Reading a nanobody interface, one question at a time

The target is a bacterial ArsC family transcriptional regulator: MLFICYPKCTTCQKARKWLEEHKMQYTERNIATNNPTYEELKTWHEKSGLPLKRFFNTSGMIYREMQLKDKLPSMSEEEQLKLLATDGMLVKRPILITEDKVLVGFKEADWDTLERSLQG

The starting nanobody is: EVQLVESGGGLVQPGGSLRLSCAASGFKIEDNWMSWVRQAPGKGLEWIGTIYSKGLIIYNPSLKSLVTISRDNSKNTLYLQMNSLRAEDTATYYCAALVRHESDGGYSYKLYWGQGTTVTVSS

Modelled complex:
């Protein structure tokens, strides 16, 4: 599975600890220095079943300083995907990508549910 | 040090056109987020548009047909082309940049503003 994170993010550190404690096999990718591409984001969004807004780092400085809360409603999904691909610090982290699922953000209950489904 | 300097403002007749420039120093415009914003006398700030890193441009929907944002990376300069100007386009026009700085193991961001350039649309 692919684990997309920002190493300095405390939520990402908690998620990494969960993966290690549960002995998961994963590849780590730095969301800032190796940011998601447009094609990756499009695929992950479709696979996740989540609203595209969930992929935005809404607590981040870029989101607030560029006032994206007010701008996103006037943007198409295509424009939003292209925007997310411009800077990895705009993207919600962590992201966990498996064969069947994409989890956005760290919620231990959701990650525990994923683990049970893998045992399956 | 980061600086943004707008130029190209002045008096223009209704129906006229004007191109504003924003010369940037201390960072590469192609790697950062840049915006045009205006403030009409006695009014709040109105966002015109943003060019994102890697060249994606998003406009204020109400101004989209009236303006064009472009840049020249070799001159490190952002442009705003305005056409068919009207009295309500009278404002001080600012460029702004959200500049990414390398920090220990990551990035930090700081918002910078230019001094503004004034456009007056009057007969």
């Amino acid at each position: 599975m692919l684990f997309i994170c920002y190493p300095k993010c405390t939520t990402c550190q908690k998620a990494r600890k969960w993966l290690e404690e549960h002995k998961m096999q994963y590849t780590e990718r730095n969301i800032a220095t190796n940011n998601p591409t447009y094609e990756e984001l499009k695929t992950w969004h479709e696979k996740s079943g989540l609203p595209l807004k969930r992929f935005f780092n809404t607590s981040g400085m870029i989101y607030r300083e560029m006032q994206l809360k007010d701008k996103l409603p006037s943007m198409s999904e295509e424009e939003q995907l292209k925007l997310l691909a411009t800077d990895g610090m705009l993207v919600k982290r962590p992201i966990l990508i498996t064969e069947d699922k994409v989890l956005v953000g760290f919620k231990e209950a959701d990650w525990d549910t994923l683990e049970r489904s893998l045992q399956g | 040090e980061v600086q943004l300097v707008e130029s190209g403002g002045g008096l223009v007749q209704p129906g006229g056109s004007l191109r504003l420039s924003c010369a940037a120093s201390g960072f590469k415009i192609e790697d950062n987020w840049m915006s045009w914003v205006r403030q009409a006398p006695g009014k709040g700030l109105e966002w015109i548009g943003t060019i994102y890193s890697k060249g994606l441009i998003i406009y204020n929907p109400s101004l989209k047909s009236l303006v064009t944002i472009s840049r020249d990376n070799s001159k490190n300069t952002l442009y705003l082309q305005m056409n068919s100007l009207r009295a309500e386009d009278t404002a001080t026009y600012y460029c702004a940049a959200l500049v990414r700085h390398e920090s220990d193991g990551g990035y930090s961001y700081k918002l910078y503003w230019g001094q503004g350039t004034t456009v007056t649309v009057s007969s």

The site is a largely helical stretch of the target, where nonpolar Met61, Ile62, Met66, Leu83 and Met89 lie among charged Lys71, Glu79, Lys82 and the loop residue Asp87. The nanobody meets it with all three binding loops, CDR1, CDR2 and CDR3, and with part of its framework. Numbering is sequential along each chain and follows no antibody scheme.

The structures and binding effects described here, however plausible, are computed rather than measured. Every mutation is made in the nanobody, and each design is built on and compared with the current lead, initially the starting sequence.

Is the Tyr107→Asn design worth pursuing for binding? Prediction: no, it binds worse. In CDR3, the tyrosine rests against target Ala32 and Met89, while its backbone hydrogen-bonds to target Tyr6. The mutant has no reliable pose, but a small, polar asparagine probably cannot replace the ring's packing.

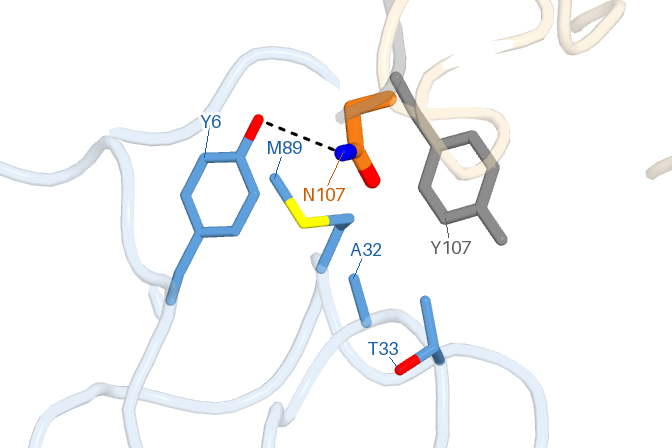
Tyr107→Asn, with the old side chain in gray, the new one in orange, and target Tyr6, Ala32, Thr33 and Met89 in blue. The close-ups each come from a single predicted structure, whose polar contacts are dashed; the text follows the consensus of the predictions, so the two can differ.

Does the Leu56→Glu design still hold onto the target as well as before? Prediction: no, it holds on less well. This CDR2 leucine lies against target Lys82 and Leu83. Where glutamate would sit is uncertain; despite the nearby lysine, a charge may be a poor exchange for nonpolar contact.

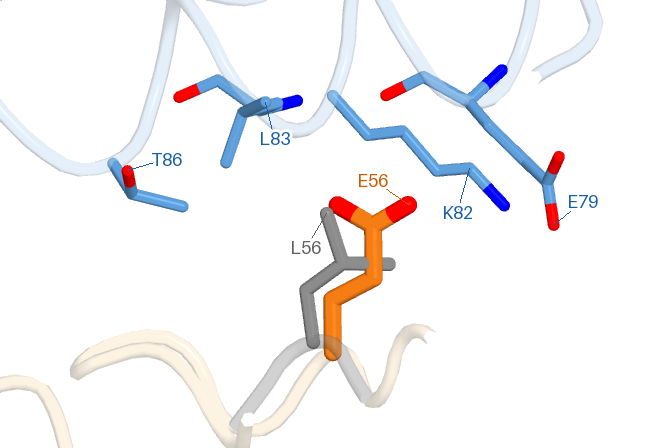
Leu56→Glu laid onto the earlier pose, with target Glu79, Lys82, Leu83 and Thr86.

Compared with the current lead, does Lys54→Met improve binding? Prediction: no, binding declines. The CDR2 lysine only grazes target Asn35, Ala85 and Thr86, and the methionine design cannot be placed with confidence, so the contacts do not explain the loss.

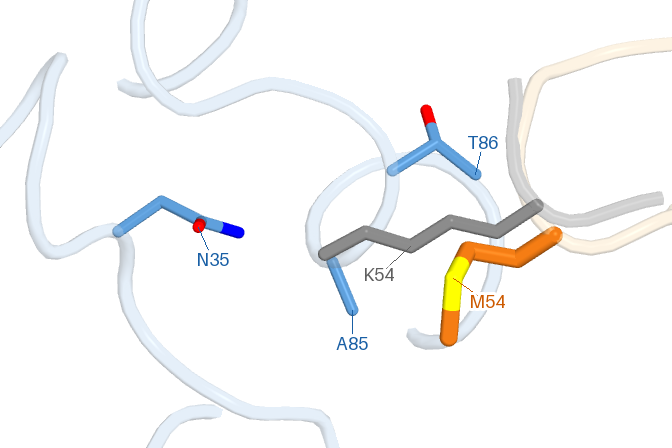
Lys54→Met, with target Asn35, Ala85 and Thr86.

Would you expect Leu56→Tyr to improve, impair or maintain binding? Prediction: it likely impairs binding. No dependable pose shows what replaces leucine's contact with target Lys82 and Leu83. Since glutamate also fares worse at this CDR2 position, shape may matter as well as polarity.

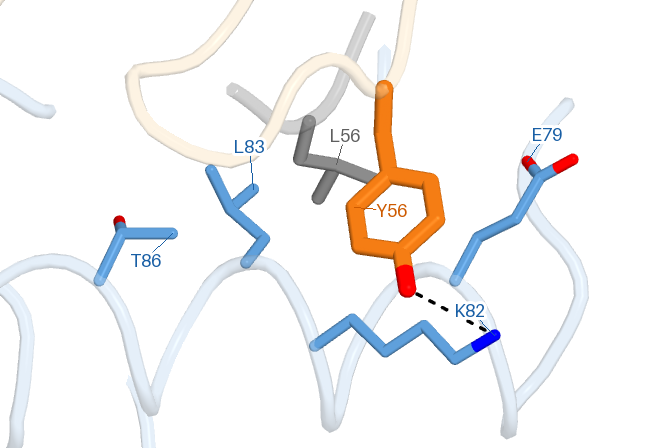
Leu56→Tyr, with target Glu79, Lys82, Leu83 and Thr86.

Is Trp33→Phe worth pursuing? Prediction: yes, it binds better. In CDR1, tryptophan touches target Ile62, Met66, Leu83 and Leu90. Phenylalanine keeps Ile62 and Met66 and exchanges the leucines for Asp87, suggesting that a smaller ring settles more comfortably on this patch. This design becomes the current lead.

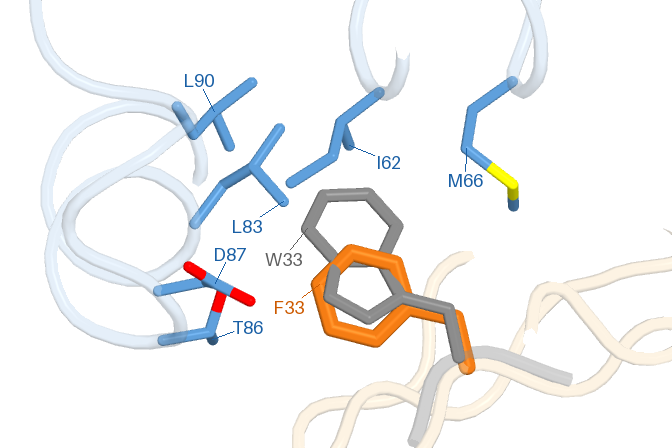
Trp33→Phe, with target Ile62, Met66, Leu83, Thr86, Asp87 and Leu90.

With Lys28→Thr and Ser53→Thr together, does the nanobody hold on as well as before? Prediction: yes, and far better. Position 28, in CDR1, makes no lasting target contact with either residue. Position 53, in CDR2, hydrogen-bonds to the backbone of target Thr86 both before and after. Threonine's branched side chain might steady that bond, but the contacts do not account for the gain, and neither mutation can be credited alone. Both are carried forward in the current lead.

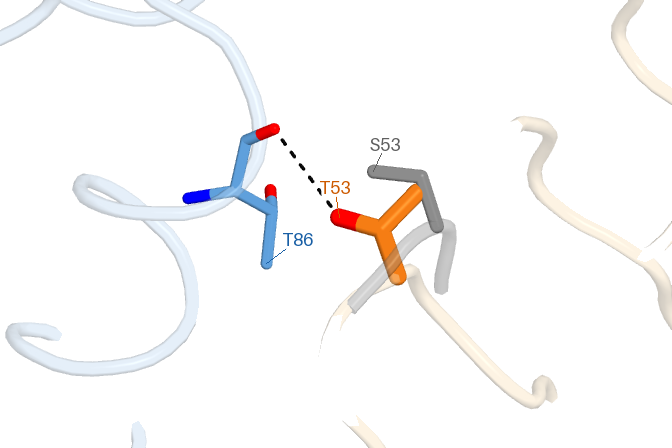
Ser53→Thr, with target Thr86.

Does Tyr107→Lys improve binding over this new lead? Prediction: no, binding declines sharply. Here the CDR3 tyrosine leans on target Ala32, while the lysine design yields no trustworthy pose. Taken with the asparagine result, this suggests that the spot prefers a broad ring to a polar or charged chain.

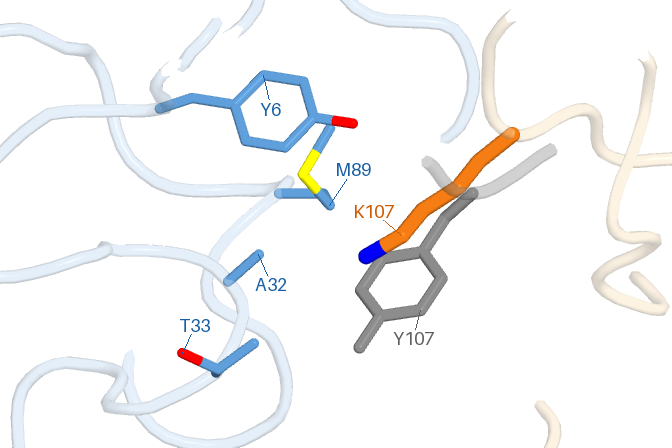
Tyr107→Lys, with target Tyr6, Ala32, Thr33 and Met89.

Is Thr53→Gln likely to improve, impair or maintain binding? Prediction: it likely impairs binding severely. The longer CDR2 side chain hydrogen-bonds to target Asp87 in place of the Thr86 backbone. Nanobody Pro61 gains contact with target Ser74, but nanobody Phe33 and Tyr109 lose target Thr86 and Met89, respectively. Hydrogen bonds are not interchangeable, and a short hydroxyl side chain may hold this loop at a more suitable distance.

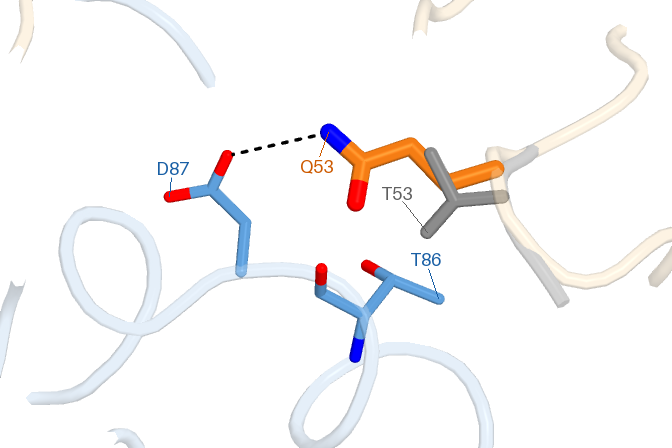
Thr53→Gln, with target Thr86 and Asp87.

Is the design combining Thr50→Glu and Lys54→Ile worth pursuing? Prediction: no, it binds far worse. Both mutations are in CDR2. Glutamate keeps threonine's contact with target Met66 and adds a salt bridge to target Lys71. Isoleucine gives up the hydrogen bond that lysine makes, in the current lead, to the backbone of target Ala85, and lies against target Lys82 and Leu83, which nanobody Leu56 no longer touches. The loop seems to rearrange at a cost the salt bridge cannot repay, though neither mutation can be singled out.

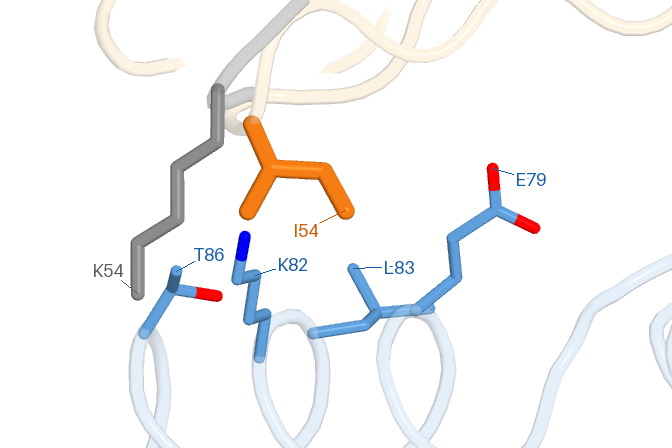
Lys54→Ile, with the old binder laid onto the new pose beside target Glu79, Lys82, Leu83 and Thr86.

Does the Arg100→Tyr design keep its hold on the target? Prediction: no, it holds on much less well. The CDR3 arginine forms a salt bridge with target Asp87, whereas neutral tyrosine finds no stable partner. A new backbone hydrogen bond from nanobody Gly105 to target Lys8 apparently does not make up for the lost charge pair.

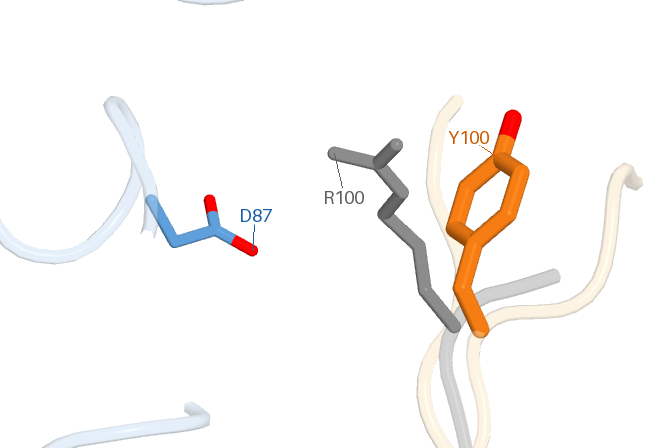
Arg100→Tyr, with target Asp87.

Set against the current lead, does Phe33→Tyr bind better? Prediction: no, binding declines greatly. The CDR1 ring still touches target Ile62 and Met66, but trades contact with target Thr86 for a hydrogen bond to Asp87. In CDR3, Tyr107 shifts from target Ala32 to Met89, which nanobody Tyr109 loses. The added hydroxyl may be costly to bury, or may push the neighbouring packing out of place.

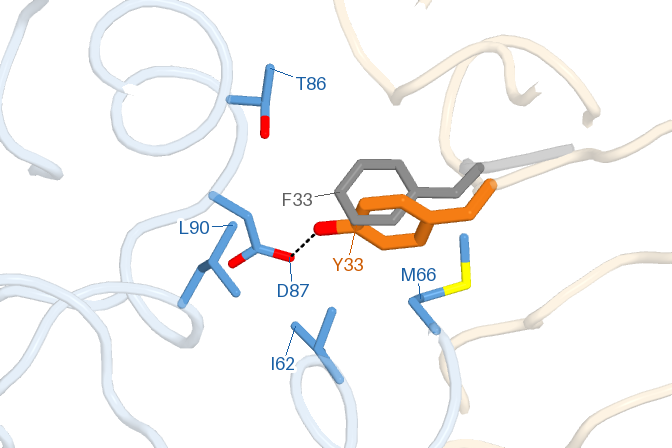
Phe33→Tyr, with target Ile62, Met66, Thr86, Asp87 and Leu90.

What is your estimate for Thr50→His: improved, impaired or maintained binding? Prediction: likely impaired, by a wide margin. Like threonine, histidine touches target Met66, and it adds hydrogen bonds to that residue's backbone and to target Lys71. Among other shifts, however, nanobody Ile58 loses target Glu79 and nanobody Tyr109 loses target Met61. A larger residue at this CDR2 position may gain local contacts while disturbing the wider fit.

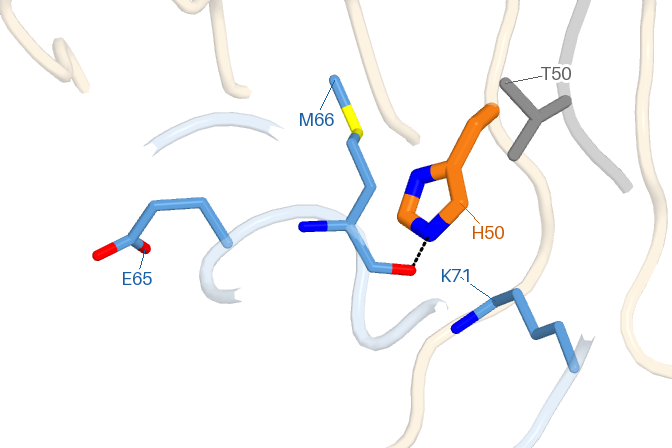
Thr50→His, with target Glu65, Met66 and Lys71.

Is Leu56→Phe a mutation to pursue? Prediction: no, it binds much worse. The ring retains leucine's contacts with target Lys82 and Leu83 and also reaches Glu79, so lost contact is not the explanation. With glutamate and tyrosine also disfavored, this CDR2 position appears to want a compact, branched, nonpolar side chain.

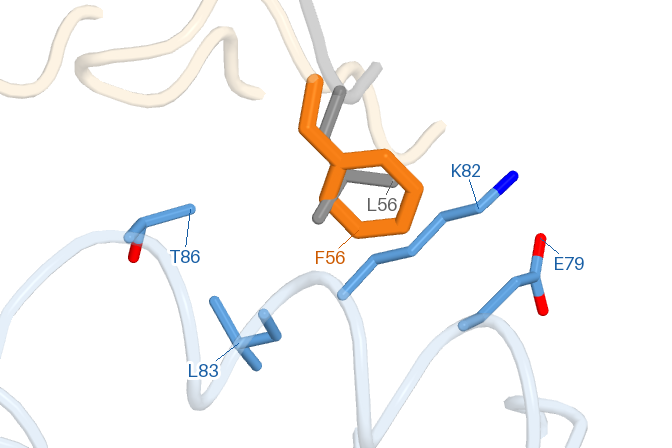
Leu56→Phe, with target Glu79, Lys82, Leu83 and Thr86.

After Tyr52→Arg, does the nanobody hold on as well as before? Prediction: no, its hold is far weaker. The CDR2 tyrosine sits against target Leu83. The mutant's placement is unresolved, but a flexible, charged arginine is plausibly a poor partner for that hydrophobic side chain.

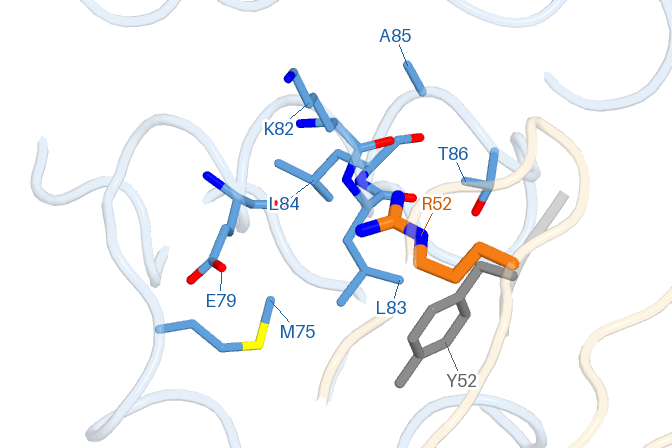
Tyr52→Arg laid onto the earlier pose, with target residues including Met75, Glu79, Lys82, Leu83 and Thr86.

Does Tyr109→Met improve on the current lead's binding? Prediction: no, binding declines. This CDR3 tyrosine covers target Met61, Ile62 and Met89 and hydrogen-bonds to target Asp87. Methionine keeps only Met61 and Ile62. Nanobody Tyr107 picks up the vacated contacts, which may soften the loss, but a ring bearing a hydroxyl seems better matched to this mixed surface.

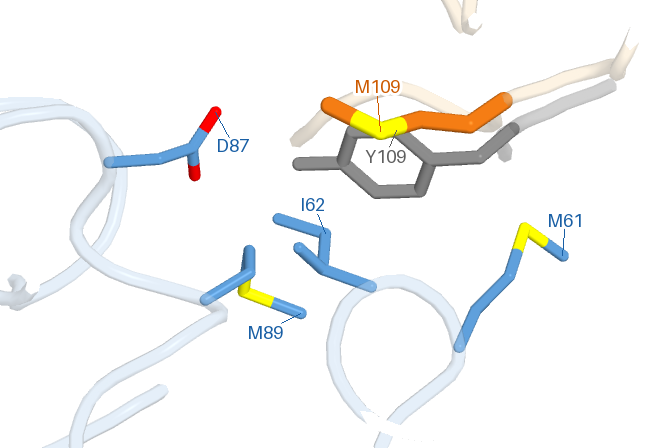
Tyr109→Met, with target Met61, Ile62, Asp87 and Met89.

Would Glu102→Asp improve, impair or maintain binding? Prediction: it likely maintains binding at about the same level. Neither acidic residue engages the target consistently from this CDR3 position, so shortening the side chain probably changes little. The current lead keeps its glutamate.

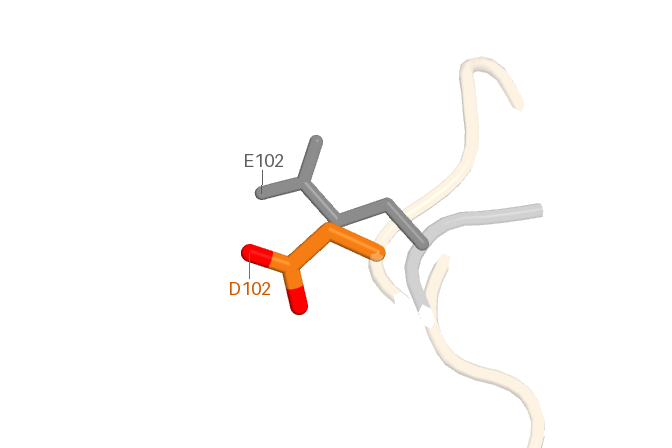
Glu102→Asp, with no target residue close enough to be drawn.

Is the Gly106→Tyr design worth pursuing for binding? Prediction: yes, it binds better. The CDR3 glycine only brushes target Tyr6, whereas tyrosine lies against target Lys8. Nanobody Gly105 and Tyr107 also gain backbone hydrogen bonds to target Tyr6, and Tyr107 packs against it. Aromatic rings pair well with lysine's long side chain, and this one may help seat the surrounding loop. The mutation is kept.

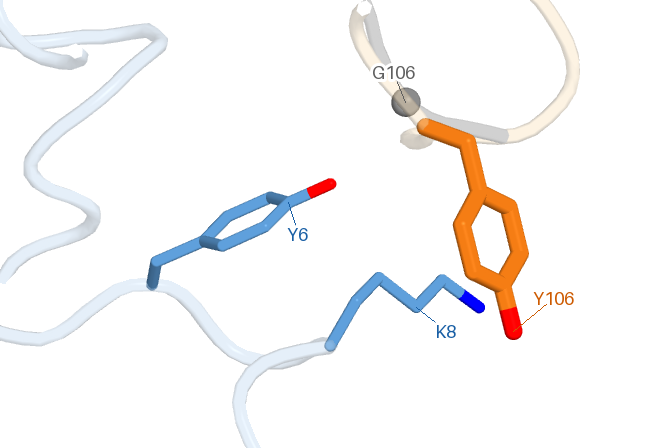
Gly106→Tyr, with target Tyr6 and Lys8.

That design is the best overall, carrying Lys28→Thr, Trp33→Phe, Ser53→Thr and Gly106→Tyr. Its interface is modelled with confidence, and it is predicted to bind far better than the start.

Its sequence is: EVQLVESGGGLVQPGGSLRLSCAASGFTIEDNFMSWVRQAPGKGLEWIGTIYTKGLIIYNPSLKSLVTISRDNSKNTLYLQMNSLRAEDTATYYCAALVRHESDGYYSYKLYWGQGTTVTVSS

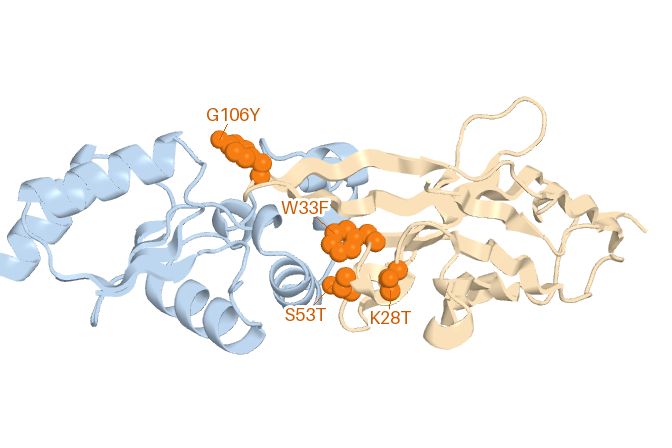
The whole final complex, with the target in pale blue, the nanobody in pale orange and the side chains that differ from the start as orange spheres.

What, then, does this target want from a binder? Over its helical face, the predictions favor closely fitted packing: nanobody Phe33 on target Ile62 and Met66, nanobody Tyr52 on target Leu83, and nanobody Leu56 on target Lys82 and Leu83. The binder's Trp47, Ile58 and Leu98 extend this surface, though no alternatives to them are tested. In CDR2, the predictions also favor a small Thr50, with Thr53 and Lys54 hydrogen-bonding to the target backbone at Thr86 and Ala85. Threonine's advantage over serine at position 53 is seen only together with nanobody Thr28.

In CDR3, they favor a positively charged Arg100 and a hydrogen-bonding Tyr109 facing target Asp87, plus tyrosines at 106 and 107 against the target loops bearing Tyr6, Lys8 and Ala32. They argue against rings larger than phenylalanine at binder position 33, bulky or long side chains at 50 and 53, aromatic rings at 56, and swapping the packing residues at 52, 56 or 107 for charged ones. On this target, a new hydrogen bond or salt bridge is not expected to help if the surrounding packing has to give way for it.